Client: Which surface of the target does this minibinder cover?

Consultant: The target is a bacterial DUF5615 domain-containing protein. The binder's two helices lie across a target helix, neighbouring strands and nearby loops, where hydrophobic and aromatic side chains sit among charged ones. All structures and binding outcomes here are computed predictions, not assay results.

Client: Here is the target: MRFLADVNVPQLVITSLSSSGHDVLDLKSNNPKSTDKEIVQLARVKKRVIITLDKDFISLTQYPKHQVPTIVIRLKKQNPRNIGAHLEELLKNQKAETLEKSLTIIFEDVADSYPFKLAG

And the 64-residue starting binder: QTKAEEKRDRIRRLREFLAEMLRRIRRAYRAAVGEGSPVRIQAALDRLDLALELARDFHREANQ

The two are predicted to dock like this:
């Protein structure tokens, strides 16, 4: 899958995703000063799924012009190993097609996907 | 469409999202109680904490 990693995503997680064959654009290295709206626009243009720890993306992506597939990490244990393990489990258990059409929130015990509504 | 109409539509969409999130939390909580699982009850309550944070954020936005 093709991802865009927000600046708050640990490097170990990005390296793990890349080692698994995913294409990850790392904002820390490329666009470290982007606003949330600029991040959404970049992900839409590049056709990438956003990975972030920032809950503000939940409300932002509910507006049609900012709609983009997003994975928001809301873990109690936010160390890189725990984040990586939960992401790996999500990617094993969910179809790419579903994740590419949804807002997904990762909690410690469940990952919860909200498909975006189609216009019209 | 005016800025006032866009704001009303945005607030409506946020409230609809929150309503769906709360419905899923309620189902998870009821299942956890029925199973008697303290771990799953706490997990549902943690999801509810996030929903409350979002509700407060949406309320502040609606009053700007």
């Amino acid at each position: 899958m093709r991802f865009l990693a927000d600046v708050n995503v640990p490097q170990l997680v990005i390296t793990s995703l890349s080692s698994s064959g995913h294409d990850v654009l790392d904002l820390k290295s490329n666009n470290p000063k982007s606003t949330d709206k600029e991040i959404v626009q970049l992900a839409r243009v590049k056709k990438r799924v956003i990975i972030t720890l920032d809950k503000d993306f939940i409300s932002l992506t509910q507006y049609p012009k900012h709609q983009v597939p997003t994975i928001v990490i809301r873990l109690k244990k936010q160390n890189p190993r725990n984040i990586g393990a939960h992401l790996e489990e999500l990617l094993k258990n969910q179809k790419a097609e579903t994740l590419e059409k949804s807002l997904t929130i990762i909690f410690e015990d469940v990952a919860d996907s909200y498909p975006f509504k189609l216009a019209g | 469409q005016t800025k006032a109409e866009e704001k009303r539509d945005r607030i409506r969409r946020l409230r609809e999202f929150l309503a769906e999130m709360l419905r899923r939390i309620r189902r998870a909580y009821r299942a956890a109680v029925g199973e008697g699982s303290p771990v799953r009850i706490q997990a549902a309550l943690d999801r509810l904490d996030l929903a409350l944070e979002l509700a407060r954020d949406f309320h502040r936005e609606a009053n700007q």

Take L50S. The binder's Leu50, in helix 2, rests against the target's Lys55, Arg74 and Phe107. Gain, loss or no change?

Consultant: A predicted loss. Ser50 only grazes Arg74 and Phe107. Serine is probably too small and polar to replace leucine against an aromatic ring and the carbon stems of long charged side chains.

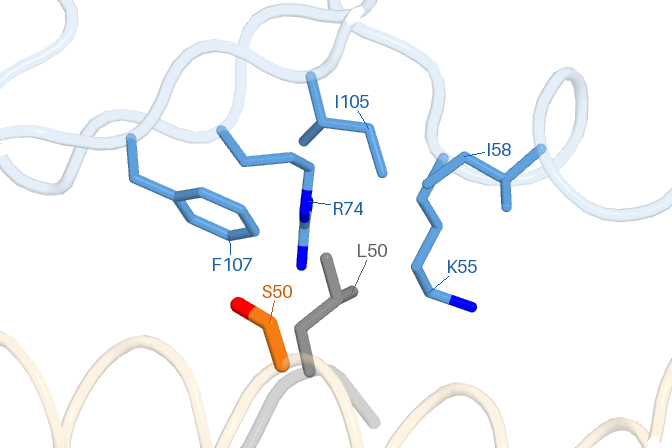
L50S, with the old side chain in gray, the new one in orange, and target residues including Lys55, Arg74 and Phe107 in blue. Throughout, dashed lines are the polar contacts of just the one model drawn; the text counts only contacts that most of the models share.

Client: Phe17, in binder helix 1, nestles among the target's Ile58, Gln62, Leu103 and Tyr114. Does F17Y reduce affinity?

Consultant: Yes, predicted affinity falls sharply. Tyr17 loses Ile58 while keeping the other partners. Tyrosine adds only a hydroxyl, so this largely hydrophobic site probably lacks the room or the hydrogen-bond partner that a buried hydroxyl needs.

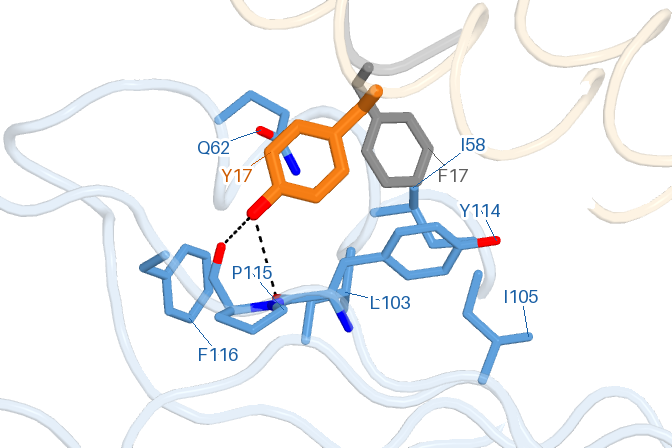
F17Y among target residues including Ile58, Gln62, Leu103 and Tyr114.

Client: Asp46, in binder helix 2, lies against the target's Lys76 and forms a salt bridge with it. Where does the D46T variant stand relative to the best design so far?

Consultant: About level in predicted binding. Threonine makes no lasting target contact, while the binder's Glu16 picks up a salt bridge to the target's Lys117. That may compensate, or the original bridge may be worth little. Only improvements are carried forward, so the starting design remains the reference.

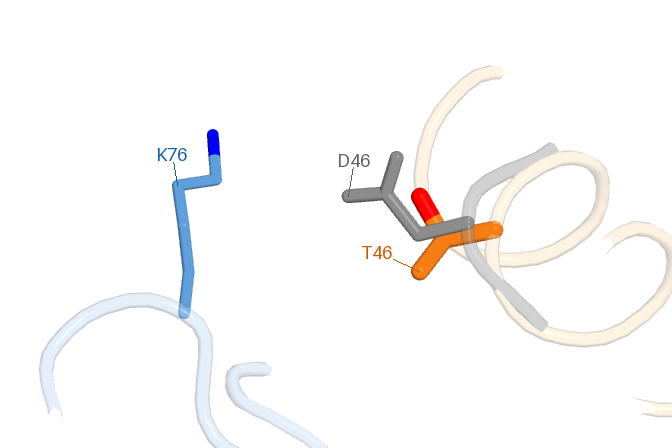
D46T beside the target's Lys76.

Client: Tyr29, in binder helix 1, has no stable contact with the target. Gain, loss or no change from Y29F?

Consultant: Essentially no change is predicted. Phe29 also stays off the target, though the binder's Glu53 now touches the target's Lys55. The hydroxyl at position 29 appears dispensable.

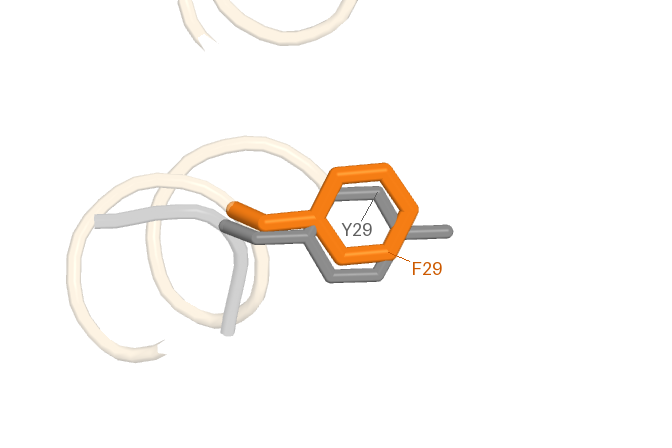
Y29F, with no target residue near enough to show.

Client: Glu53, in binder helix 2, forms a salt bridge with the target's Arg74. Does E53N reduce affinity?

Consultant: No, modelled affinity seems steady. The shorter, neutral asparagine gives up the bridge and finds no regular partner. This charge pair probably adds little, as often happens when water competes for both charges.

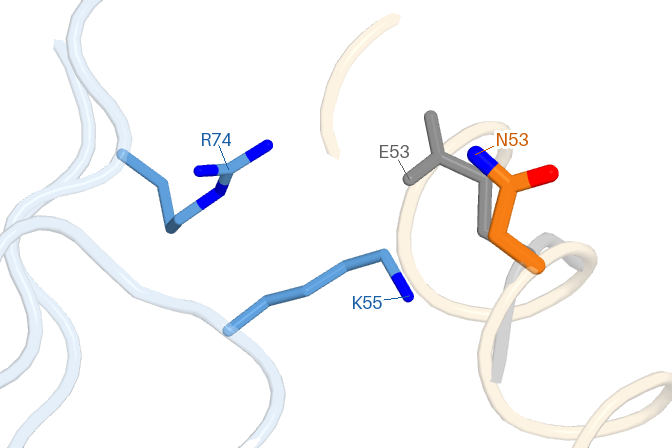
E53N near the target's Lys55 and Arg74.

Client: Next to it, the binder's Leu54 leans on the target's Ile58. Where does the L54K variant stand?

Consultant: Far behind the best design so far in predicted binding. Lys54 still meets Ile58 and hydrogen-bonds to the backbone of the target's Lys55. That lysine switches its salt bridge from the binder's Asp57 to Glu53, and the binder's Leu14 and Ala43 lose touch with the target's Ser59 and Asp109, respectively. A positive charge beside hydrophobic Ile58 and positive Lys55 likely costs much more than the hydrogen bond repays.

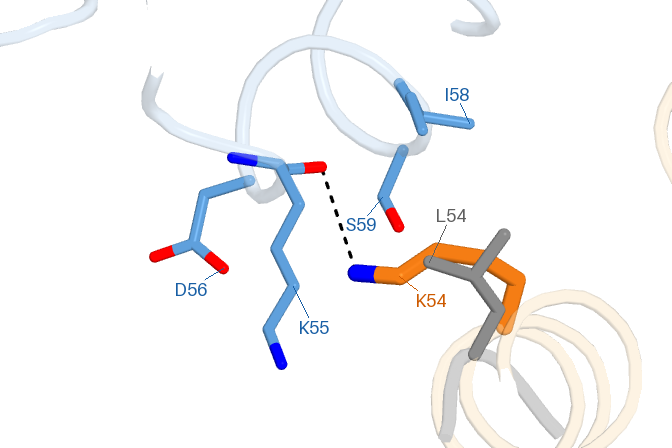
L54K with the target's Lys55, Asp56, Ile58 and Ser59.

Client: Asp9, in binder helix 1, has no regular partner on the target. Gain, loss or no change from D9V?

Consultant: No real change in computed binding. Val9 reaches the target's Pro64, and the binder's Arg13 adds contact with the target's Gln62 and a hydrogen bond to its Gln67. However, the binder's Arg12 comes near the target's Lys117, and repulsion between them may offset any benefit.

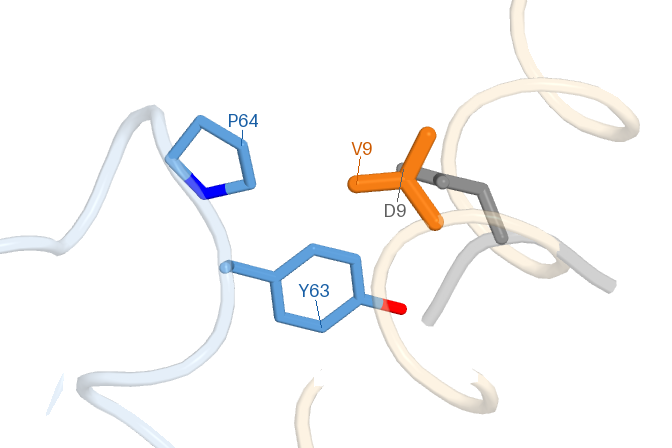
D9V near the target's Tyr63 and Pro64.

Client: Arg10, also in binder helix 1, lies against the target's Tyr63. Does R10F reduce affinity?

Consultant: No, predicted affinity increases, and R10F is carried forward. Phe10 contacts both Gln62 and Tyr63, where the target helix gives way to a loop. The binder's Glu6 also gains a salt bridge to the target's Lys65, and the binder's Arg13 settles against Gln62. A rigid, uncharged ring probably fits this surface better than a flexible arginine.

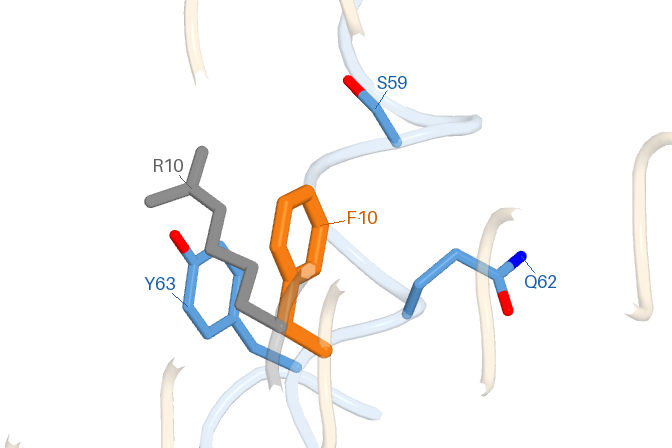
R10F with the target's Ser59, Gln62 and Tyr63.

Client: Arg47, in binder helix 2, lies along the target's Phe107 and Val110 and forms a salt bridge with its Asp112. Where does adding R47N leave us?

Consultant: Behind the R10F design, by prediction. Asn47 retains only Phe107. Arginine seems to do double duty here, with a long stem for packing and a charged tip for Asp112, and asparagine lacks both the reach and the charge.

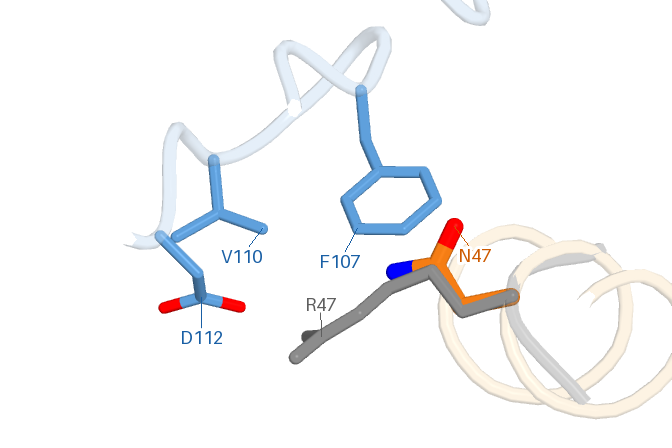
R47N with the target's Phe107, Val110 and Asp112.

Client: Met21, in binder helix 1, touches Tyr114 on a target strand. Gain, loss or no change from M21N?

Consultant: A loss in modelled binding. Asn21 still touches Tyr114 and even hydrogen-bonds to it. Methionine's pliable, nonpolar chain probably suits the ring better, since an amide must give up bonds to water to sit there.

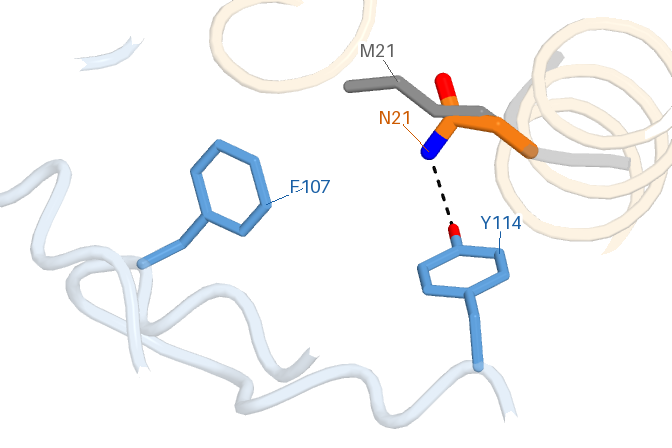
M21N near the target's Phe107 and Tyr114.

Client: A helical turn along, the binder's Arg24 forms a salt bridge with the target's Asp112, hydrogen-bonds to its Ser113 backbone and rests on its Tyr114. Does R24Y reduce affinity?

Consultant: Yes, affinity is expected to decrease. Tyr24 keeps the backbone bond and touches Asp112 and Tyr114, but cannot form the salt bridge. A bridge gained between the binder's Glu53 and the target's Arg74 does not rescue it. Together with R47N, this suggests that positive charge near Asp112 matters.

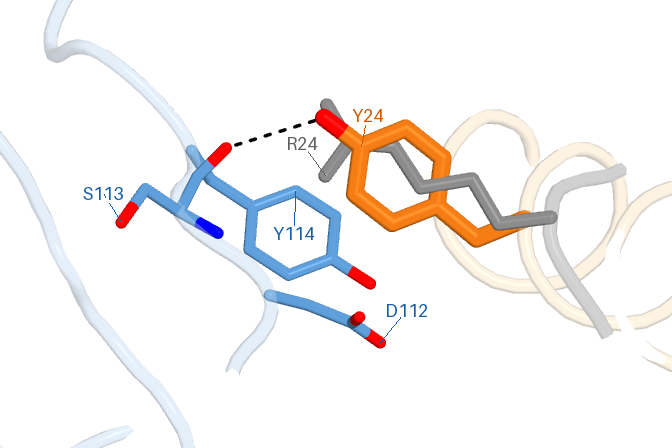
R24Y along the target's Asp112, Ser113 and Tyr114.

Client: Glu61, near the end of binder helix 2, just brushes the target's Tyr63. How does the E61I variant compare with the best design so far?

Consultant: Level with it in predicted binding. Ile61 makes no sustained target contact, so the added hydrophobic surface presumably has nothing to bury itself against.

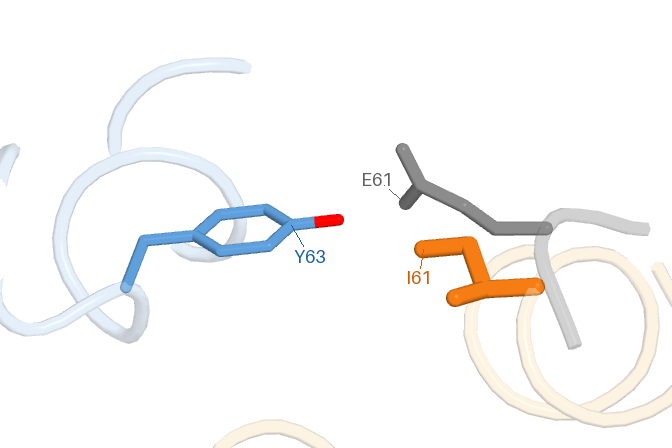
E61I near the target's Tyr63.

Client: Glu35, in binder helix 1, does not engage the target. Gain, loss or no change from E35K?

Consultant: No appreciable change is predicted. Lys35 stays clear too, so the reversed charge is probably too distant to matter.

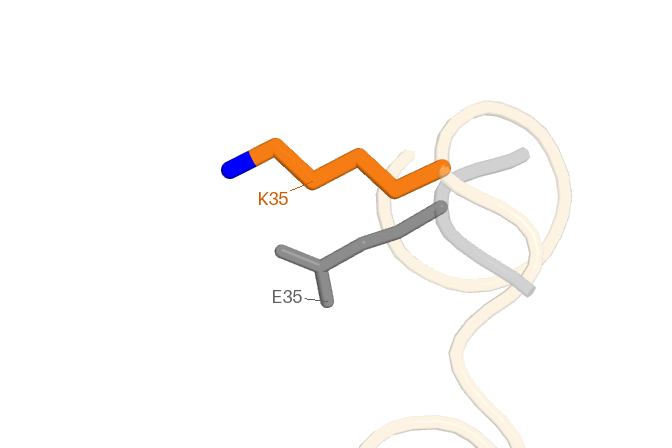
E35K, with no target residue close enough to appear.

Client: Arg13, in binder helix 1, currently rests against the target's Gln62 and Pro64. Does R13N reduce affinity?

Consultant: No, computed affinity rises, and this mutation joins R10F. Asn13 lets go of Pro64, stays against Gln62 and hydrogen-bonds to the Gln62 backbone. The short amide seems well placed for that bond, and it has less flexibility to lose on binding than arginine.

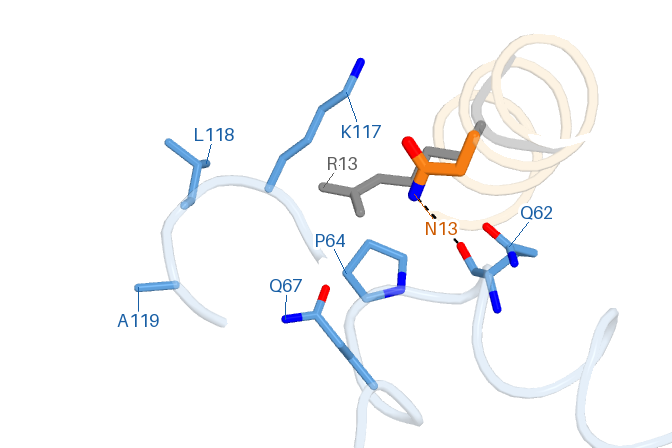
R13N with target residues including Gln62, Pro64, Gln67 and Lys117.

Client: In that design, the binder's Phe10 covers the target's Ser59, Gln62 and Tyr63. Where does the F10Y variant stand?

Consultant: About level in the predictions, so phenylalanine stays. Tyr10 keeps the same partners, and the binder's Phe17 adds contact with the target's Ile105. The surroundings are more polar than at position 17, which may be why the same hydroxyl is tolerated here.

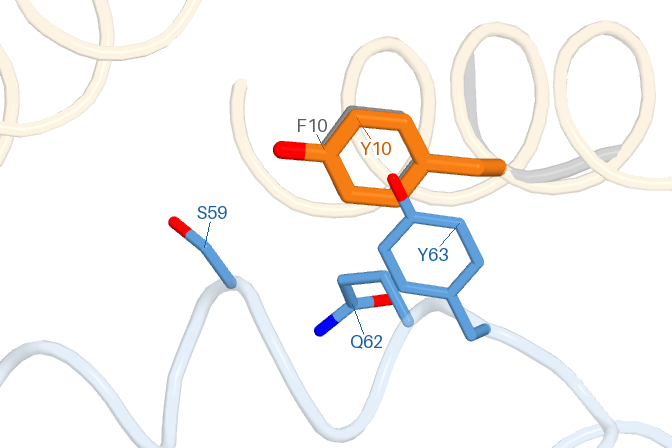
F10Y with the target's Ser59, Gln62 and Tyr63.

Client: Glu16, in binder helix 1, now has a salt bridge to the target's Lys117. Gain, loss or no change from E16R?

Consultant: No clear change in predicted binding. Arg16 only skims Lys117, and the binder's Phe17 again picks up the target's Ile105. Since even reversing the charge is tolerated, the bridge probably contributes little.

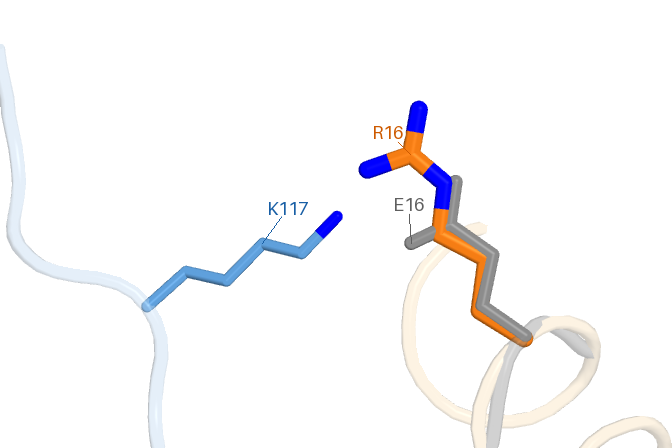
E16R beside the target's Lys117.

Client: Leu14, in binder helix 1, touches the target's Gln62. Does L14S reduce affinity?

Consultant: No, predicted affinity increases, and the mutation is kept. Ser14 still touches Gln62. Elsewhere, the binder's Glu6, Leu50 and Phe58 gain contact with the target's Tyr63, Arg74 and Ser59, respectively, while the binder's Glu53 leaves the target's Lys55. Serine's own contact does not explain the gain, though a smaller side chain may let the helices settle differently.

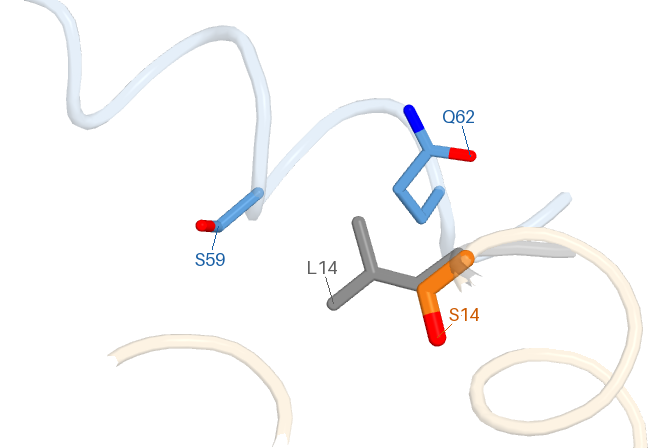
L14S near the target's Ser59 and Gln62.

Client: Which design is best overall?

Consultant: The one combining R10F, R13N and L14S. Its predicted binding is far better than the starting binder's, and its interface is modelled with confidence.

Its sequence is: QTKAEEKRDFIRNSREFLAEMLRRIRRAYRAAVGEGSPVRIQAALDRLDLALELARDFHREANQ

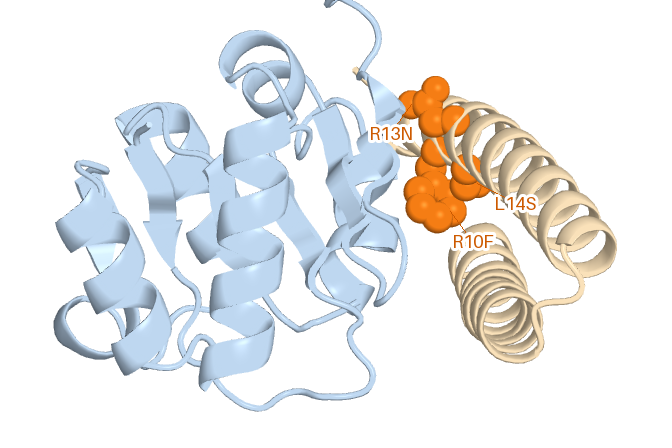
The whole final complex, with the target in pale blue, the binder in pale orange and the side chains changed by R10F, R13N and L14S as orange spheres.

Client: So what does this target want from a binder?

Consultant: The predictions favor a nonpolar centre: the binder's Phe17 among the target's Ile58, Leu103, Ile105 and Tyr114, supported by the binder's Met21, Leu50 and Leu54 against the target's Tyr114, Phe107 and Ile58, respectively. They also favor arginines at binder positions 24 and 47, long enough to pack while reaching the target's Asp112.

Around the target's Gln62 and Tyr63, they favor an aromatic ring at binder position 10, asparagine over arginine at 13, and small serine over leucine at 14. Binder positions 9, 16, 29, 35, 46, 53 and 61 each tolerate the one mutation tried, so the salt bridges to the target's Arg74, Lys76 and Lys117 look individually optional.

The predictions argue against removing either arginine near Asp112, and against putting polar groups in the centre, even ones that gain a hydrogen bond. Above all, they disfavor a hydroxyl on the ring at binder position 17 and a lysine at 54.